Interviewer: The target is human RPABC3, a subunit of DNA-directed RNA polymerases I, II and III.

Target sequence: AGILFEDIFDVKDIDPEGKKFDRVSRLHCESESFKMDLILDVNIQIYPVDLGDKFRLVIASTLYEDGTLDDGEYNPTDDRPSRADQFEYVMYGKVYRIEGDETSTEAATRLSAYVSYGGLLMRLQGDANNLHGFEVDSRVYLLMKKLAF

Starting nanobody: QVQLQESGGGLVQAGGSLRLSCTTSGFTSSSNVLSWFRQAPGEEREFVGEIYGSGSNTRYADSVKGRFTISRDNAKNTFYLQMNSLKTEDTAVYYCARLLVANAYWEDEEAYHPWGQGTQVTVSS

Predicted structure:
Amino acid sequence: AGILFEDIFDVKDIDPEGKKFDRVSRLHCESESFKMDLILDVNIQIYPVDLGDKFRLVIASTLYEDGTLDDGEYNPTDDRPSRADQFEYVMYGKVYRIEGDETSTEAATRLSAYVSYGGLLMRLQGDANNLHGFEVDSRVYLLMKKLAF
Amino acid sequence: QVQLQESGGGLVQAGGSLRLSCTTSGFTSSSNVLSWFRQAPGEEREFVGEIYGSGSNTRYADSVKGRFTISRDNAKNTFYLQMNSLKTEDTAVYYCARLLVANAYWEDEEAYHPWGQGTQVTVSS
Repeated sequence: AGILFEDIFDVKDIDPEGKKFDRVSRLHCESESFKMDLILDVNIQIYPVDLGDKFRLVIASTLYEDGTLDDGEYNPTDDRPSRADQFEYVMYGKVYRIEGDETSTEAATRLSAYVSYGGLLMRLQGDANNLHGFEVDSRVYLLMKKLAF
Repeated sequence: QVQLQESGGGLVQAGGSLRLSCTTSGFTSSSNVLSWFRQAPGEEREFVGEIYGSGSNTRYADSVKGRFTISRDNAKNTFYLQMNSLKTEDTAVYYCARLLVANAYWEDEEAYHPWGQGTQVTVSS
């Protein structure tokens, strides 16, 4: 209810094309299942990330744990439990592009979902079956927590 | 669940100093961003400053820069606002709040949850 995607990713490379801004790093990650590839911009002033880190990633349409839809406006007076309470880093963004053949019935079809978090990019790529919840122009939360392995 | 509680407010003479505390529970890492806001009677809440990262990175509103310092003590799960050279216009209820959405505009109250209950600071002339 409200979760569009979740997986555990391993940071395989950081800023492979060089660093353009001191406060942002571009992470290249692979899921532990080896079925998903992730490129993710992160504000490393707030959330430092090192090569080899593993993290849980959740993409959700709402921060309410019961799956209640929000209208895209976060209400600071609401005392209901938030998904964010279990995570270390949260961004809010908009799906702006989906590439691939969503109508294909072939099991090997890959899709790429692109999300902008106020100019910070995510590209989430893999099996179309894992990406059905993403729609162009929809608003999503990214929730991230490093794992201690 | 993350919870915040302010303390340390009170009455102080202009030119004096006061230290506020924000005790936290439920913070699971040093990655959380904490900000101080204040609200004078009849006015909207005003950003005072923030601290982020485990290295004590801070930022301040122009009106308090050079006079206020934010710090944290991870062992005590507590954030501090040291207020020096206080002026009567610093009179307000002071709140601490956690930045929930990391890419939101930092002055936007709607980006913060939870909020503390507030502690009153009164600066007399």

Designer: Every structure and outcome here is a computed prediction, with no experiment to confirm it.

Interviewer: The first mutant, numbered sequentially along the chain, is G55S/A102V/A104L/W106R. Only Ala102, in CDR3, has steady contacts, lying against target Tyr89 and sharing a backbone hydrogen bond with Val90. Where does predicted binding stand against our reference, the starting design?

Designer: Ahead, so this becomes the reference. Val102 keeps both contacts and adds target Ile46, while Arg106 grazes target Asn43 and Ile46. Valine may cover more hydrophobic surface, but this mutant cannot separate the four substitutions.

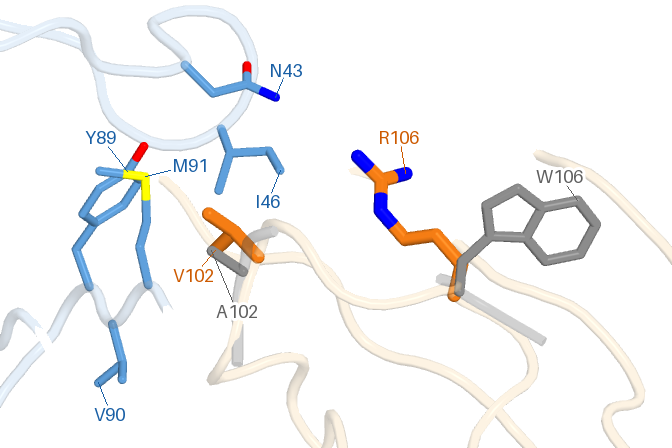
A102V and W106R near target Asn43, Ile46, Tyr89 and Val90, with old side chains gray, new ones orange and target residues blue. In every panel, a dashed line is a polar contact in that particular model; a bond that most other predictions lack is treated as absent in the text.

Interviewer: Binder Thr28 has no steady partner, and Leu99 brushes target Ile46. True or false: T28K/L99I is predicted to favor binding.

Designer: False; it should disfavor it, and the reference stays. Lys28 forms a salt bridge with target Glu88, but Ile99 makes no steady contact, and binder His113 loses target Tyr74. Those losses may outweigh the charge pair.

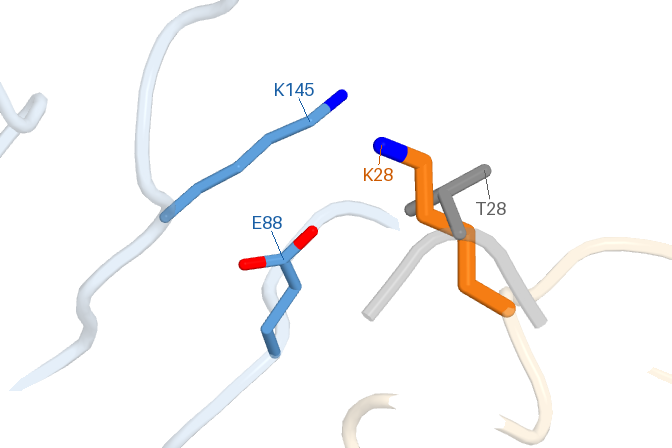
T28K beside target Glu88 and Lys145.

Interviewer: Arg106 only skims target Asn43 and Ile46. Would you expect R106D to loosen the binder's hold?

Designer: No, the predicted hold is about the same, so arginine stays. Asp106 has no steady partner, and the pose shifts, bringing binder Gln1 against target Asp79. A positive charge at 106 seems unnecessary.

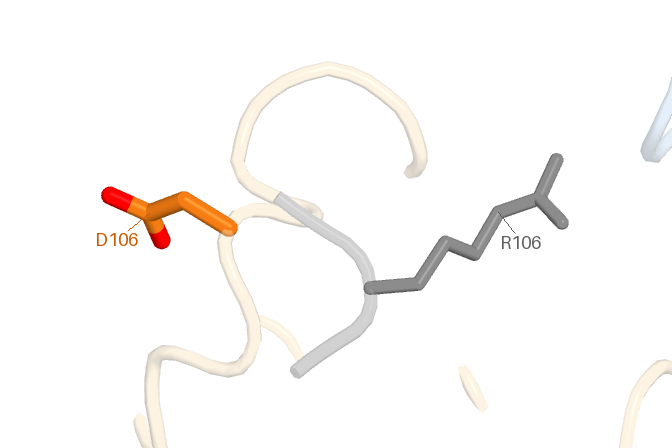
R106D, with the old binder laid onto the new pose and no target residue close enough to draw.

Interviewer: Might T28R/L99W/V102Y be expected to bind more poorly? Thr28 lacks a partner, Leu99 grazes target Ile46, and Val102 meets target Ile46, Tyr89 and Val90.

Designer: Yes, slightly poorer binding is expected, so it is dropped. Trp99 rests on target Ile46, and Tyr102 keeps valine's contacts. Arg28 pairs with target Glu88 but also approaches target Lys145, whose like charge may offset the attraction.

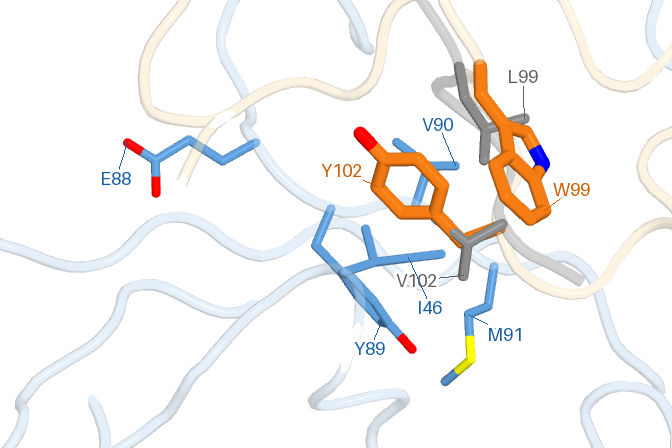
V102Y and L99W near target Ile46, Tyr89 and Val90.

Interviewer: R106W restores the original tryptophan where arginine brushes target Asn43 and Ile46. Where does that stand in predicted binding?

Designer: Behind the reference, so Arg106 remains. The model gives no reliable pose to read contacts from. Since arginine and aspartate both serve, this position may prefer a polar side chain to a large aromatic one, and removing tryptophan probably helps the first mutant.

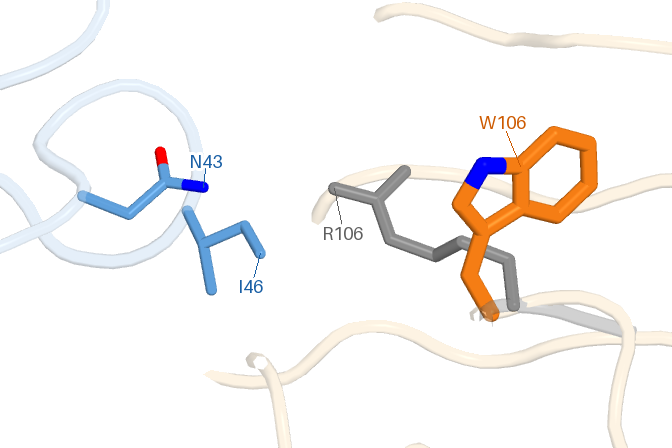
R106W near target Asn43 and Ile46.

Interviewer: Ser31 in CDR1 lightly touches target Ile46 and Tyr47, and Ser54 in CDR2 grazes target Gln45. True or false: S31N/S54N should favor binding.

Designer: True, slightly, by prediction, and both carry forward. Asn31 settles against target Tyr47, and Asn54 against target Pro48. Asparagine stays polar while reaching farther than serine, which may close small gaps.

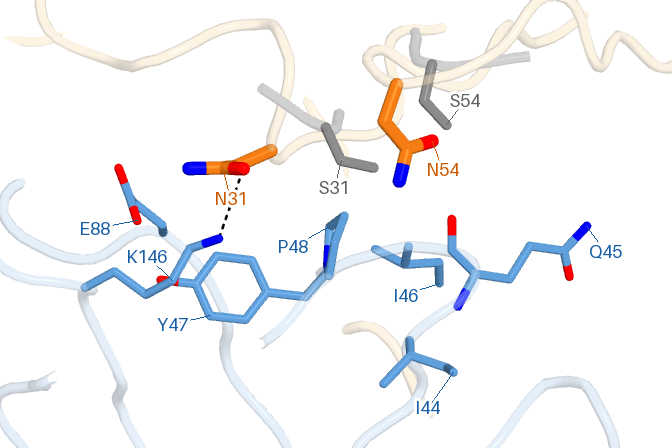
S31N and S54N along target Gln45, Ile46, Tyr47 and Pro48.

Interviewer: Val101 in CDR3 rests on target Met91. Would you expect V101L to loosen the hold?

Designer: No, it tightens the predicted hold greatly, giving a new reference. Leu101 lies against target Tyr92 and Tyr141, and binder Asn54 gains a hydrogen bond to the target's Ile46 backbone. This lone substitution earns the credit, probably because its longer hydrophobic side chain reaches aromatic rings that valine cannot.

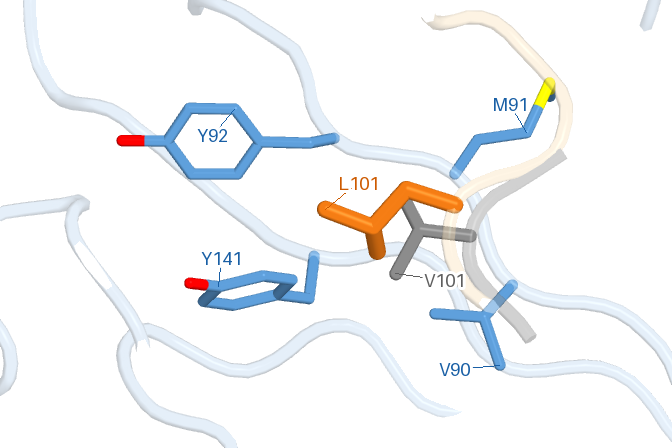
V101L among target Val90, Met91, Tyr92 and Tyr141.

Interviewer: N32Y/Y105D/E110S replaces three residues with no steady target contact. Might it be expected to bind more poorly?

Designer: No; it should bind better, and all three are kept. Tyr32 lies against target Glu88 and hydrogen-bonds to the Phe87 backbone, while binder Asn31 leaves target Tyr47. Asp105 and Ser110 find no partners. Tyrosine's ring and hydroxyl offer a plausible explanation, but its effect is not isolated.

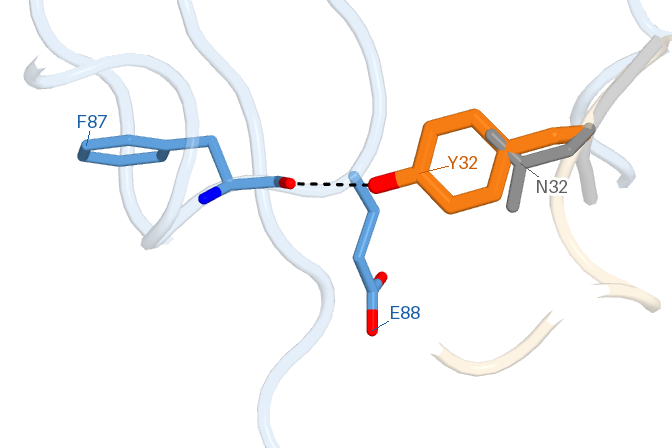
N32Y beside target Phe87 and Glu88.

Interviewer: Asn31 now just skims target Ile46 and Glu88. Where does N31R stand in predicted binding?

Designer: Level with the reference, so asparagine stays. Arg31 makes a salt bridge with target Glu88, but the cost of pulling water from both charges may cancel the gain.

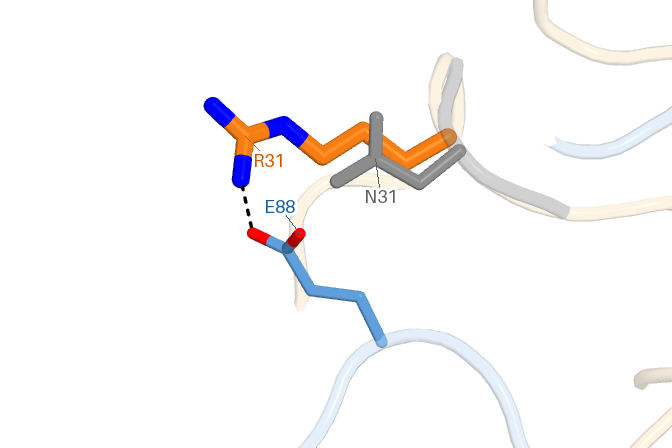
N31R beside target Glu88.

Interviewer: Tyr52 touches target Gln45 and Ile46, hydrogen-bonding to the former. Val102 sits against target Ile46, Tyr89 and Met91 and bonds to Val90. True or false: Y52Q/V102F is predicted to favor binding.

Designer: False; binding should be about the same, and neither is kept. Gln52 retains only target Ile46. Phe102 keeps the Val90 bond and loses Met91, while its backbone gains a bond to target Asn43. Gains and losses may balance.

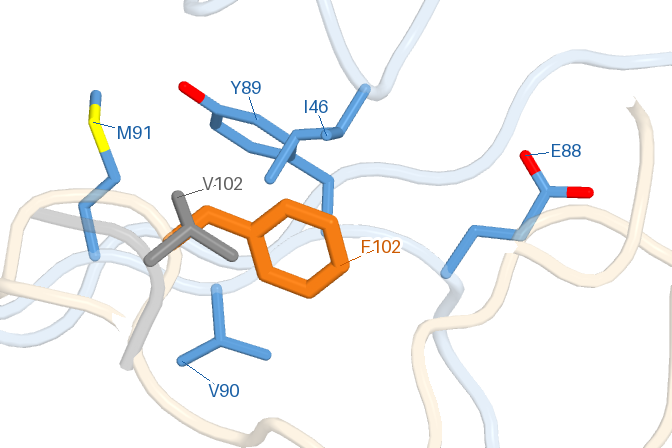
V102F near target Ile46, Tyr89, Val90 and Met91.

Interviewer: Asn57 brushes target Gln45, while binder Leu104 and Glu109 have no steady partners. Would you expect N57S/L104G/E109P to loosen the hold?

Designer: Yes, the modelled hold loosens, and the reference stands. Contacts at those positions hardly change, but binder Tyr32 loses target Phe87 and Glu88, and Val102 loses target Met91. Flexible glycine and rigid proline might reshape CDR3.

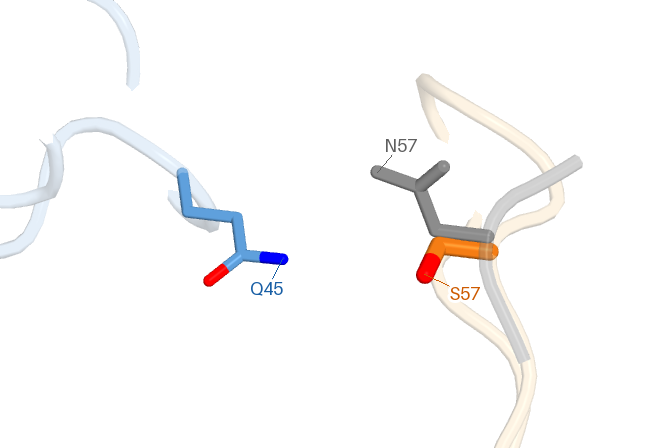
N57S near target Gln45.

Interviewer: Consider N31Y/Y52V/N103L/H113Y. Asn31 grazes target Ile46 and Glu88, Tyr52 holds target Gln45 and Ile46, and His113 meets target Tyr74 and Pro76. Asn103 lies against target Met91 and Tyr117 and hydrogen-bonds to the Tyr92 and Tyr117 backbones. Might this mutant bind more poorly?

Designer: Yes, far poorer binding is expected, and it is dropped. Tyr31 gains target Tyr47, Pro48 and Lys146, but Val52 hardly reaches its partners and Tyr113 keeps only target Tyr74. Leu103 touches target Met91, Tyr117 and Leu120, yet its side chain cannot form hydrogen bonds. That loss is a likely cause, though the other substitutions may contribute.

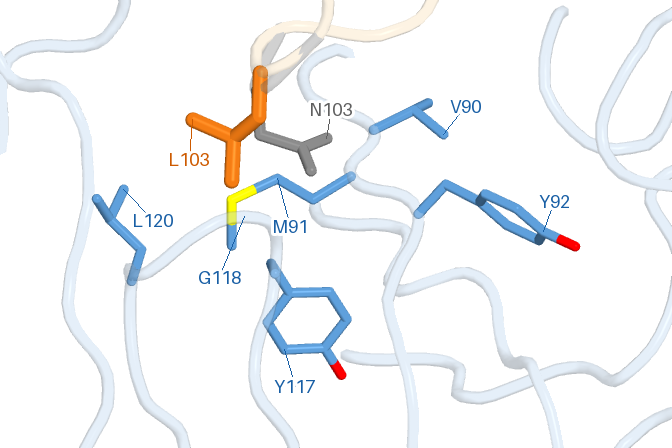
N103L among target Met91, Tyr92, Tyr117 and Leu120.

Interviewer: In N31R/N57S/E109P/Y112S, the old contacts are faint: Asn31 with target Ile46 and Glu88, Asn57 with target Gln45, Tyr112 with target Pro76, and none for Glu109. Where does predicted binding stand?

Designer: Far behind the reference, which stays. Arg31 again pairs with target Glu88, and the other three make no steady contact. Binder Leu101 loses target Tyr92, and Tyr52 loses target Ile46. N31R alone is neutral, so suspicion falls on the others, perhaps through loop shape.

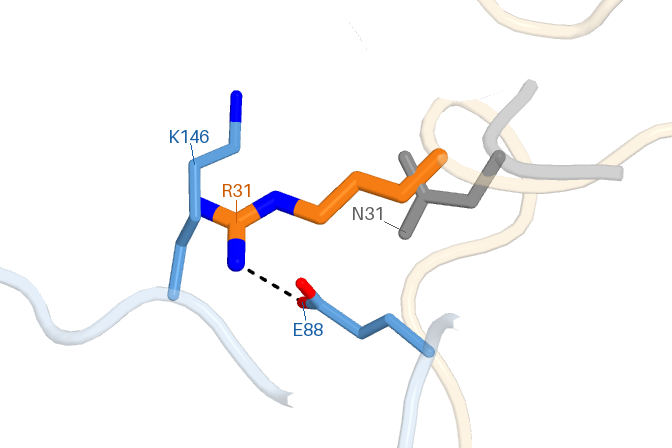
N31R near target Glu88 and Lys146.

Interviewer: Asn57 skims target Gln45, and Val102 has its backbone bond to target Val90 amid Ile46, Tyr89 and Met91. True or false: N57S/V102P should favor binding.

Designer: False; it is predicted to disfavor binding strongly and is dropped. Ser57 still skims target Gln45. Pro102 keeps target Ile46 and Tyr89 but loses Met91 and the Val90 bond, and binder Asn103 loses its bond to target Tyr117. Proline's lack of a backbone NH could explain this, although N57S is never tested alone.

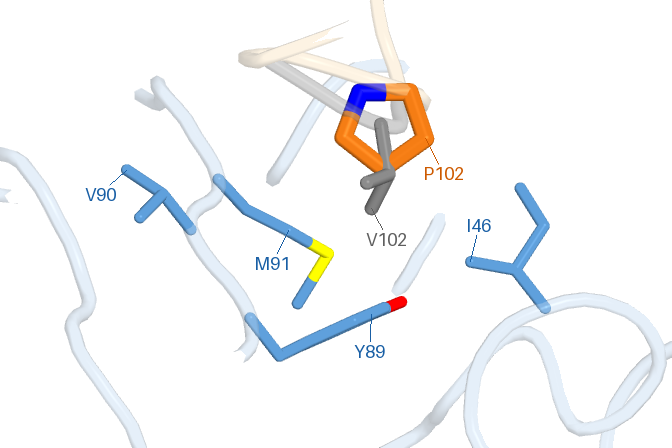
V102P near target Ile46, Tyr89, Val90 and Met91.

Interviewer: Neither Gly53 in CDR2 nor Glu107 in CDR3 steadily touches the target. Would you expect G53A/E107D to loosen the hold?

Designer: No, the computed hold tightens, and both carry forward. Neither new residue has a steady partner. Binder Asn31 regains target Tyr47, while Tyr32 loses target Phe87 and Glu88. These contacts do not explain the gain.

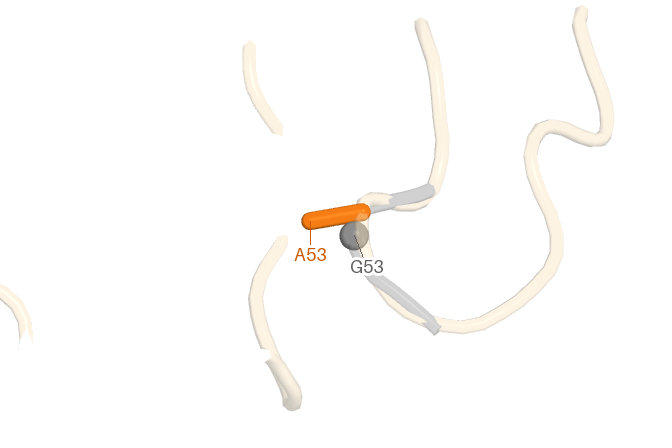
G53A, with no target residue close enough to draw.

Interviewer: Which design is best overall?

Designer: That one, with a confidently modelled interface and far better predicted binding than the start. It carries S31N/N32Y/G53A/S54N/G55S/V101L/A102V/A104L/Y105D/W106R/E107D/E110S.

Final sequence: QVQLQESGGGLVQAGGSLRLSCTTSGFTSSNYVLSWFRQAPGEEREFVGEIYANSSNTRYADSVKGRFTISRDNAKNTFYLQMNSLKTEDTAVYYCARLLLVNLDRDDESAYHPWGQGTQVTVSS

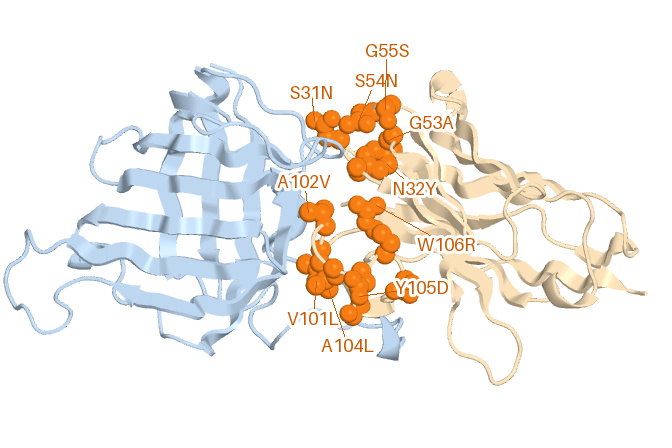
The final complex, with the target pale blue, the binder pale orange and side chains that differ from the start as orange spheres.

Interviewer: What does this target want from a binder?

Designer: The predictions favor CDR3 residues 100 to 103 lying along the target strand from Tyr89 to Tyr92. Leu100 covers target Val90, and Leu101, the clearest single gain, reaches target Tyr92 and Tyr141. Position 102 suits a hydrophobic residue such as valine, with its backbone free to bond to target Val90. Position 103 suits asparagine, which bonds to the target's Tyr92 and Tyr117 backbones.

Alongside, they favor covering target Gln45 to Tyr47 with binder Asn31, hydrophobic Val33, aromatic Tyr52 and hydrogen-bonding Asn54. Salt bridges to target Glu88 bring no predicted gain in these mutants, and tryptophan at binder position 106 is disfavored. Less certainly, since they come only in combinations, the predictions also argue against proline at 102 or 109, leucine at 103 and serine at 57.